Tuning a minibinder against a Paenibacillus HEAT repeat protein

The starting design is a 94-residue minibinder that lays two helices against a HEAT repeat domain-containing protein from Paenibacillus, possibly a single domain of it.

Target sequence: MEDTIALLLQLAQQSSEEDLLRIEALKVIGLYADQSQQPTIMRGIRELLSKPDEDDDVRNAALQTLAWMPCSEAELRLALDIICSDTYILVKGAAFALLRANKAHPFAQHALKQLLQHEEFGASAQRELST

Starting design: DDDDDDDKREAAAELVRRLEILPIKALKAVASDPGSSEEEISAFFPELTDRVLRLLFFYFRRRFGDDDDVVAFLDGVRRFFRRLFRYFRRLRRR

The predicted pose of the binder on its target:
């Protein structure tokens, strides 16, 4: 069978499971996963975050898990899309924190500059660009 | 109905076996890294095992309901994790 991370990702992605179980699976992934498994984890979380009508608390936990990993442009573009969407403010905040955790990345710099005019995150984006 | 319950029990037992491996692998990785401190190990292991136990609790509750047998089983798993942690700490001190 697949390794334990694959099982945890399957549980986190299973919409028929309780949200609390899915959140704990994401938190275990964040605590345990070693560097070699990060691409698989990031792909699985991108798939989870791309689902329409996903629970906001699960989305929040998924974004918090990604924040512990060096993200590529794919994850950072998704975070920007979330911030610019019409979604729950705490999920947008988690997506902004992902940009902040990766602000050395060229795309994160681009996204922060784009957010300078954003009503909710403009001041925060300016702060991150100045540091 | 009875066939579904047996499938659920087999899936739950497999989940426990797969998840019990995580604290063992984590302790081995940390114990093998000479840069790891006793403080880091002592903080990391309880949080990992607590998250695993909560995951198992939610999984079992959904499939088998809320009862004392689930709690007793998880207490057994928790005691196993504690014995495992003490064992690795003793090895590290030697």
């Amino acid at each position: 069978m697949e390794d334990t991370i694959a099982l945890l990702l399957q549980l986190a992605q299973q919409s028929s499971e309780e949200d609390l179980l899915r959140i704990e699976a994401l938190k275990v992934i964040g605590l345990y996963a070693d560097q070699s498994q990060q691409p698989t984890i990031m792909r699985g979380i991108r798939e989870l975050l791309s689902k329409p009508d996903e629970d906001d608390d699960v989305r929040n936990a998924a974004l918090q898990t990604l924040a512990w990993m060096p993200c590529s442009e794919a994850e950072l573009r998704l975070a920007l899309d979330i911030i610019c969407s019409d979604t729950y403010i705490l999920v947008k905040g988690a997506a902004f924190a992902l940009l902040r955790a990766n602000k050395a990345h060229p795309f994160a710099q681009h996204a922060l500059k784009q957010l300078l005019q954003h009503e909710e995150f403009g001041a925060s984006a300016q702060r991150e660009l100045s540091t | 109905d009875d066939d579904d319950d047996d499938d659920k029990r087999e899936a739950a037992a497999e989940l426990v076996r797969r998840l019990e491996i995580l604290p063992i692998k984590a302790l081995k990785a940390v114990a093998s890294d000479p840069g790891s401190s006793e403080e880091e190990i002592s903080a990391f292991f309880p949080e990992l095992t607590d998250r695993v136990l909560r995951l198992l609790f939610f999984y079992f509750r959904r499939r088998f309901g809320d009862d004392d047998d689930v709690v007793a089983f998880l207490d057994g798993v928790r005691r196993f994790f504690r014995r495992l942690f003490r064992y690795f700490r003793r090895l590290r001190r030697r």

Binder helix 1 covers target Thr4, Leu7, Leu8 and Tyr32. Helix 2 runs along the target from Leu31 to Leu20, ending with arginines that pair with target Glu17 and Glu18. All structures and binding outcomes here are computed, not measured. Each mutant is built on the template, meaning the best design so far, and every replacement is in the binder.

1. Carrying leucine 55 to glutamate and tyrosine 59 to leucine, the binder is predicted to be weaker than the template. Both sit on helix 2, where Leu55 rests against target Glu24 and Ala25, and Tyr59 against target Leu21. The mutant cannot be placed reliably. A carboxylate beside target Glu24 is a plausible problem, though either replacement could contribute.

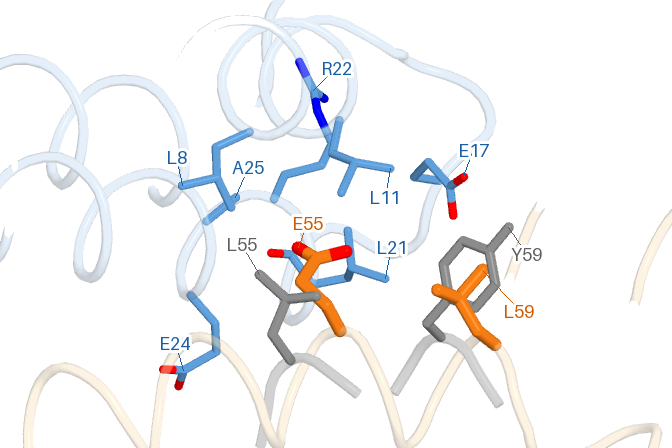
Leucine 55 to glutamate and tyrosine 59 to leucine, overlaid on the template's pose near target Leu21, Glu24 and Ala25, with old side chains gray, new ones orange and target residues blue. These views use one predicted model apiece and draw its polar contacts as dashes; the text follows the consensus of the predictions, so the two can differ.

2. The arginine 51 to histidine mutant is expected to gain a great deal of affinity. On helix 2, Arg51 forms a salt bridge with target Glu24 but also presses against the positively charged target Lys27. His51 hydrogen bonds to that glutamate and contacts target Lys27 and Leu31. A mostly neutral ring probably keeps the polar link while easing the repulsion. This mutant becomes the template.

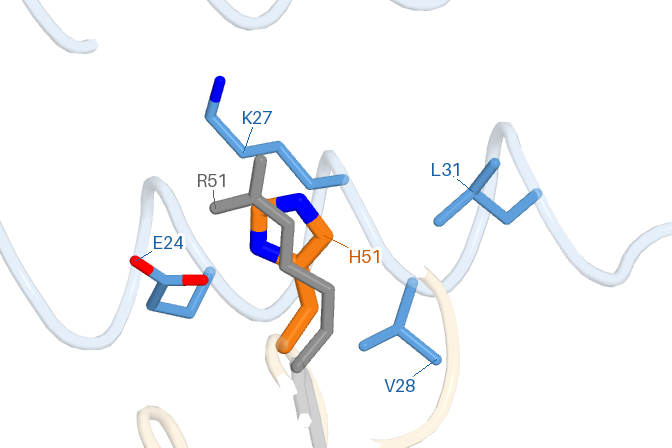
Arginine 51 to histidine, with target Glu24, Lys27, Val28 and Leu31.

3. The model suggests that arginine 18 to leucine leaves affinity lower than before. From helix 1, Arg18 hydrogen bonds to the backbone of target Asp3 and lies against target Leu7. Leucine's side chain cannot donate that bond and only grazes target Thr4 and Leu7, so it seems a poorer fit.

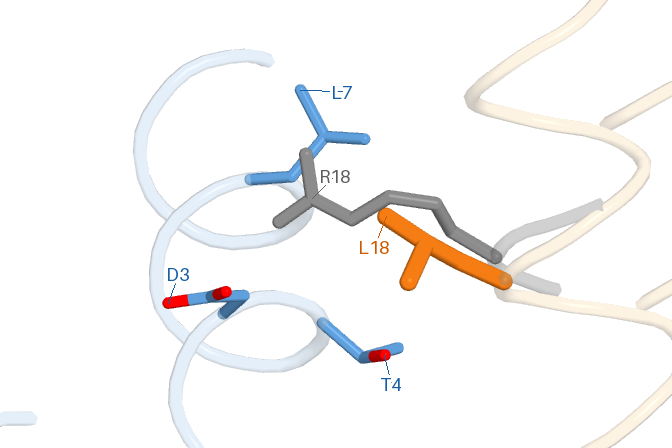
Arginine 18 to leucine, with target Asp3, Thr4 and Leu7.

4. For leucine 22 to phenylalanine with phenylalanine 58 to glutamate, the computed result is a large loss of binding. In the template, Leu22 on helix 1 meets target Thr4 and Tyr32, while Phe58 on helix 2 covers target Leu20, Leu21 and Glu24. No dependable binding arrangement emerges. Crowding at 22 and an acid facing a greasy, acid-rimmed patch at 58 are both possible causes.

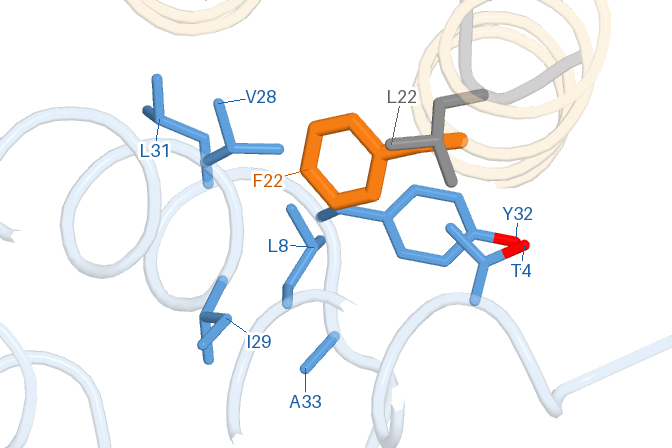
Leucine 22 to phenylalanine, overlaid on the template's pose near target Thr4, Leu8, Val28 and Tyr32.

5. With lysine 25 to methionine and alanine 29 to arginine applied, predicted binding is enhanced. On helix 1, Met25 keeps the lysine's contact with target Tyr32, without the charge. Ala29 has no consistent partner, whereas Arg29 lies against that tyrosine and hydrogen bonds to its backbone. Binder Leu55 also picks up target Leu21. Fuller coverage of the tyrosine may explain the gain, and both replacements enter the template.

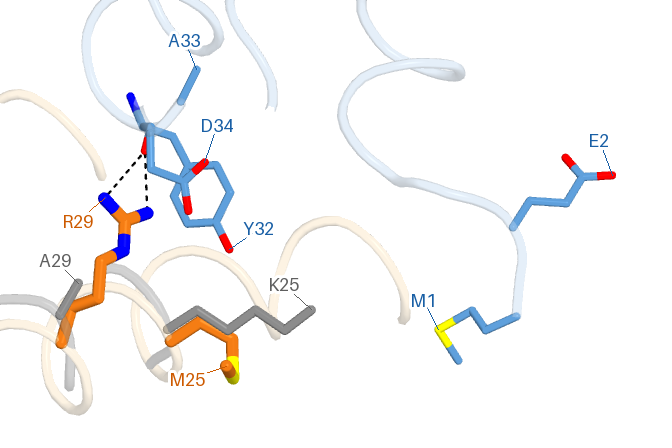
Lysine 25 to methionine and alanine 29 to arginine, with target Met1, Tyr32, Ala33 and Asp34.

6. Next is isoleucine 21 to glycine. Predicted call: essentially no change in binding. Ile21 on helix 1 leans on target Met1, which glycine hardly reaches, and binder Arg18 loses its bond to the target Asp3 backbone. Neither contact appears decisive here. The template keeps isoleucine.

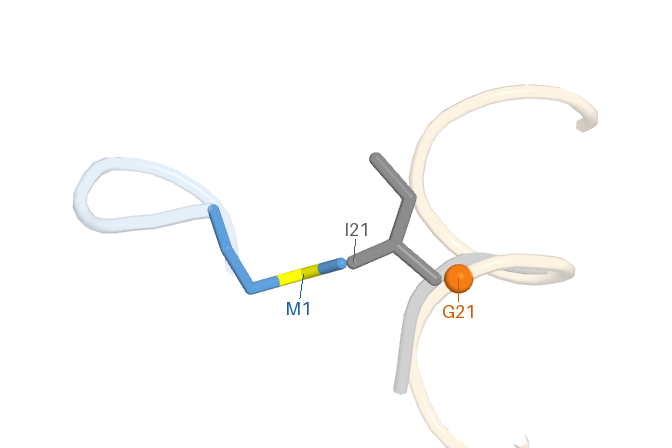
Isoleucine 21 to glycine, with target Met1.

7. Carrying phenylalanine 58 to arginine, the binder is modelled as far weaker than the template. Arg58 still touches target Leu20 and Leu21 and adds a salt bridge to target Glu18, but gives up contact with target Glu24. The new charge pair apparently cannot make up for a broad aromatic face on the leucines.

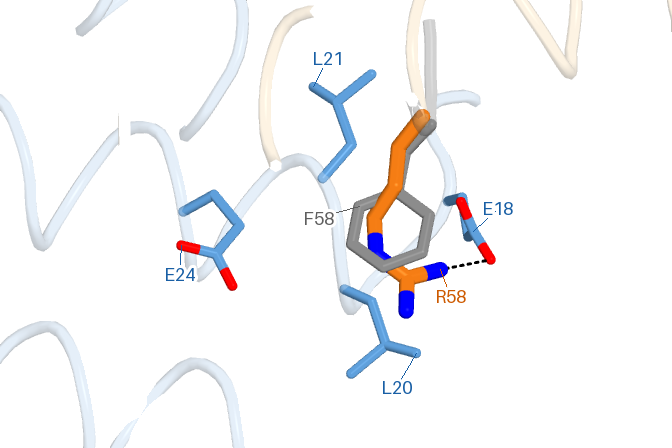
Phenylalanine 58 to arginine, with target Glu18, Leu20, Leu21 and Glu24.

8. The histidine 51 to arginine mutant is expected to lose much of its affinity. It removes the ring that bonds to target Glu24 and touches target Lys27 and Leu31, and its placement becomes uncertain. Renewed repulsion from the lysine fits mutant 2, although it does not explain why the starting design docks with this same arginine.

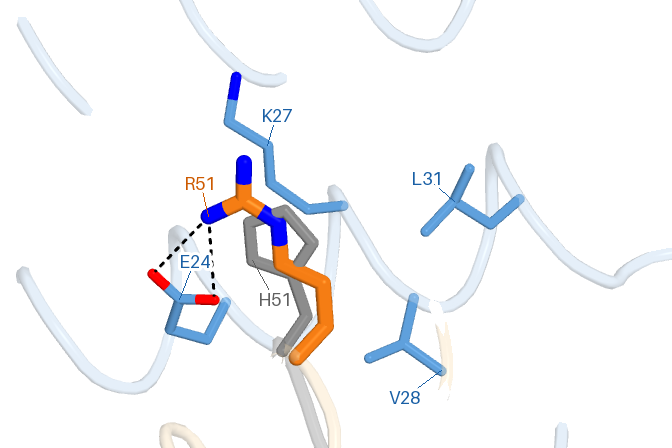
Histidine 51 to arginine, with target Glu24, Lys27, Val28 and Leu31.

9. The model suggests that arginine 18 to histidine with leucine 22 to glutamine leaves affinity far lower. The original pair engages target Asp3, Leu7, Thr4 and Tyr32, while the mutant has no trustworthy pose to inspect. Histidine may be too short, and glutamine too polar for the leucine's site, but their effects cannot be separated.

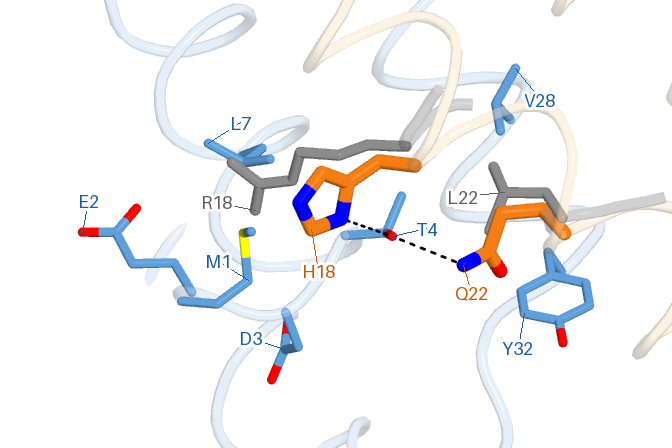
Arginine 18 to histidine and leucine 22 to glutamine, with target Asp3, Thr4, Leu7 and Tyr32.

10. For leucine 48 to methionine, the computed result is a loss of binding. Leu48 on helix 2 only brushes target Val28, Leu31 and Tyr32, and methionine sits more fully against the latter two. However, binder Arg18 loses its bond to target Asp3, and binder Leu55 loses target Leu21. The longer side chain may shift how the helices seat.

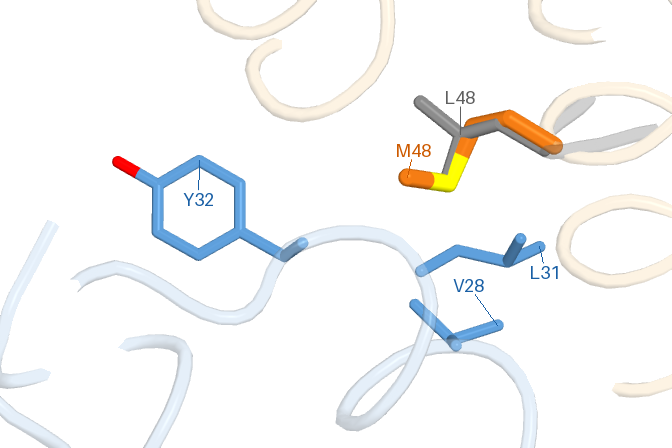
Leucine 48 to methionine, with target Val28, Leu31 and Tyr32.

11. With glutamate 47 to arginine and leucine 55 to tyrosine applied, predicted binding is sharply reduced. On the template's helix 2, Glu47 touches target Leu31, and Leu55 fits against target Leu21, Glu24 and Ala25. The mutant gives no convincing complex. Tyrosine could be too bulky there, and the charge reversal could also hurt.

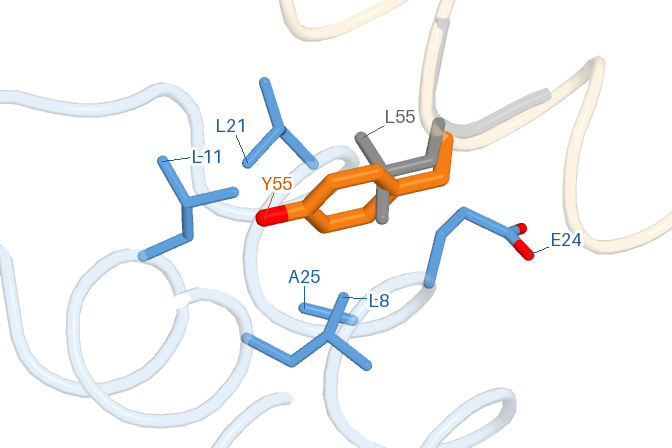
Leucine 55 to tyrosine, overlaid on the template's pose near target Leu21, Glu24 and Ala25.

12. Next is phenylalanine 58 to methionine. Predicted call: much weaker binding. Methionine reaches the same target residues, Leu20, Leu21 and Glu24. Binder Arg18 loses its backbone partner, but mutant 6 tolerates that, so the contacts alone do not explain the drop. A flat, rigid ring may matter beyond simple hydrophobicity.

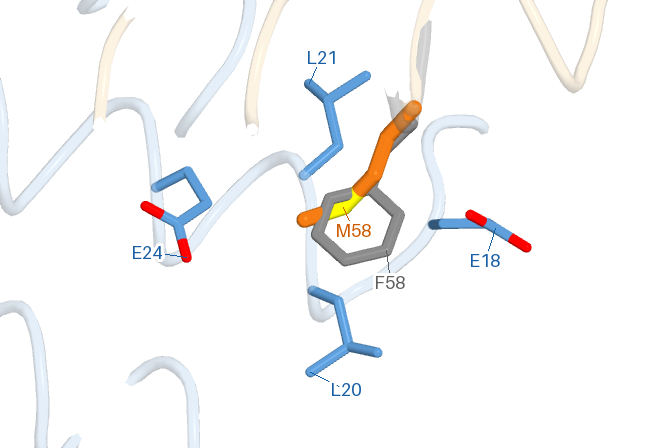
Phenylalanine 58 to methionine, with target Glu18, Leu20, Leu21 and Glu24.

13. Carrying leucine 15 to glutamate and leucine 48 to arginine, the binder is predicted to be far weaker. Leu15 on helix 1 normally meets target Leu7, and Leu48 lies at the edge of target Val28, Leu31 and Tyr32. The mutant's position is unresolved. Both replacements bring charge to nonpolar surfaces, where shedding water is likely to be costly.

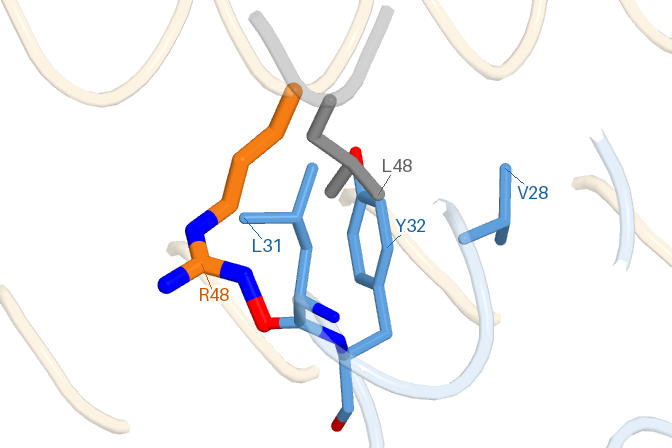
Leucine 48 to arginine, with target Val28, Leu31 and Tyr32.

14. The arginine 29 to histidine mutant is expected to lose affinity. Arg29 holds target Tyr32 through packing and a backbone hydrogen bond, whereas histidine makes no lasting contact, probably for lack of reach. The bond from binder Arg18 to target Asp3 also disappears. Since Met25 stays, this suggests that Arg29 contributes in its own right.

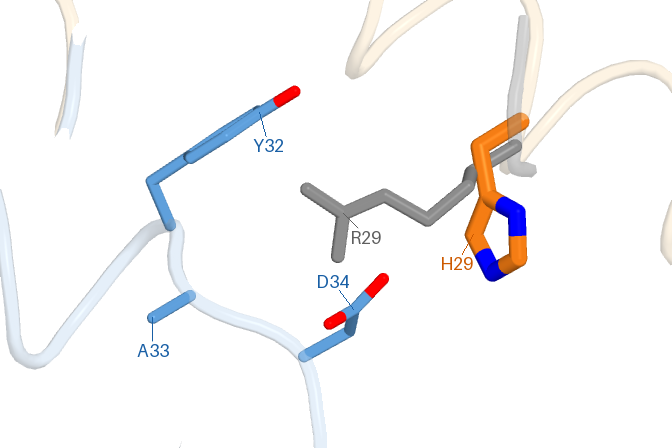
Arginine 29 to histidine, with target Tyr32, Ala33 and Asp34.

15. The model suggests that arginine 29 to lysine leaves affinity lower than the template's. Lysine keeps the charge but merely skims target Tyr32 and Asp34, without the backbone hydrogen bond. The useful feature therefore seems to be arginine's flat, hydrogen-bonding guanidinium group.

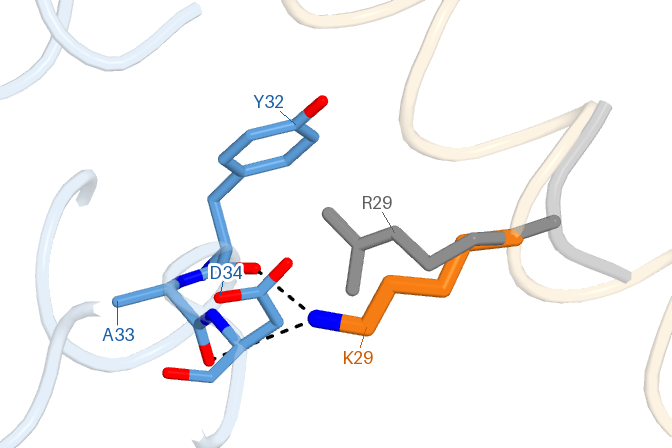
Arginine 29 to lysine, with target Tyr32, Ala33 and Asp34.

16. For valine 52 to isoleucine, the computed result is a gain in binding. Both side chains sit against target Val28 from helix 2, so no new partner accounts for it. The extra carbon plausibly fills the existing hydrophobic contact more snugly. Ile52 joins the template.

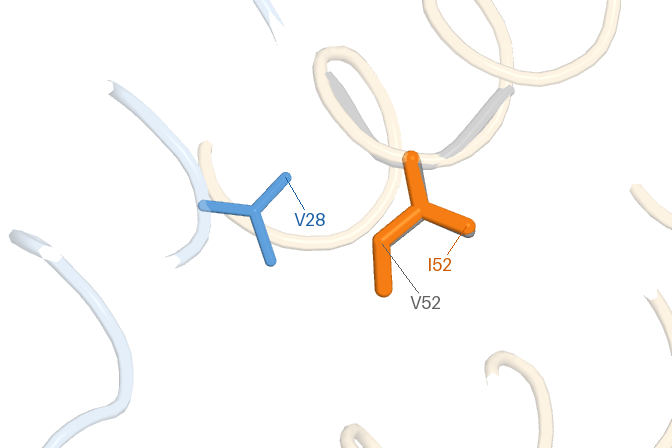
Valine 52 to isoleucine, with target Val28.

17. With arginine 18 to leucine applied to this newer template, predicted binding is reduced. Leu18 keeps contact with target Leu7, and its own backbone hydrogen bonds to target Thr4, but the bond to target Asp3 is gone. As in mutant 3, a long, positive side chain seems better suited to the target's acidic N-terminal end.

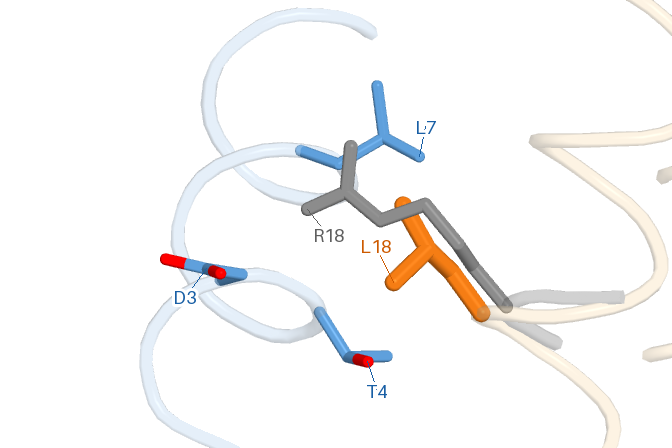
Arginine 18 to leucine, beside target Asp3, Thr4 and Leu7.

18. Next is phenylalanine 58 to tyrosine with aspartate 69 to glycine. Predicted call: binding stays about level. Tyr58 preserves the contacts with target Leu20, Leu21 and Glu24, although binder Arg54 loses its salt bridge to that glutamate. Position 69, on helix 3, has no regular target partner either way. The result is consistent with an aromatic preference at 58, and the template is unchanged.

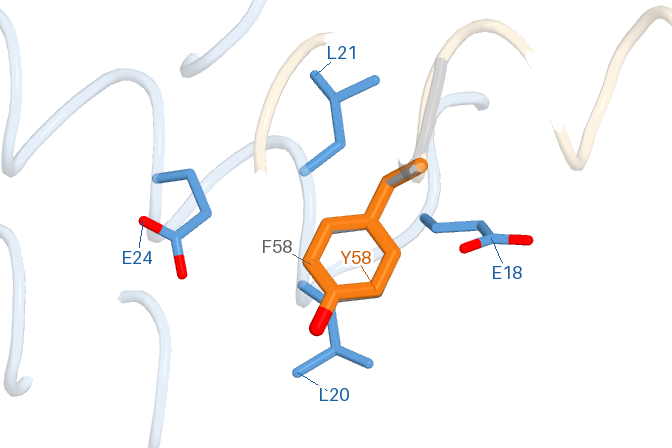
Phenylalanine 58 to tyrosine, with target Glu18, Leu20, Leu21 and Glu24.

The best design overall is mutant 16, which combines lysine 25 to methionine, alanine 29 to arginine, arginine 51 to histidine and valine 52 to isoleucine. It has a confidently modelled interface and is predicted to bind far better than the starting design.

Final design: DDDDDDDKREAAAELVRRLEILPIMALKRVASDPGSSEEEISAFFPELTDHILRLLFFYFRRRFGDDDDVVAFLDGVRRFFRRLFRYFRRLRRR

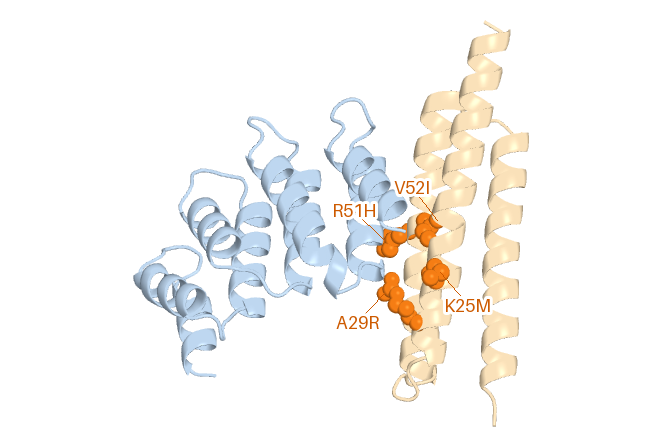
The whole final complex, with the target pale blue, the binder pale orange and side chains that differ from the start as orange spheres.

On binder helix 2, the predictions favor histidine at 51 beside target Glu24 and Lys27, isoleucine at 52 against target Val28, and an aromatic ring at 58 over target Leu20 and Leu21. On helix 1, they favor arginines at 18 and 29, reaching the target backbone at Asp3 and Tyr32. Binder Met25 accompanies them, touching target Met1 and Tyr32, but is never tested alone. Binder arginines 54, 61 and 63 supply modelled salt bridges whose value is untested.

The predictions also favor keeping the binder's leucines at 15, 22, 48 and 55, although only 48 is examined singly. They argue against charge or extra bulk at those leucines, arginine at 51, and a non-aromatic side chain at 58, even one that adds a salt bridge.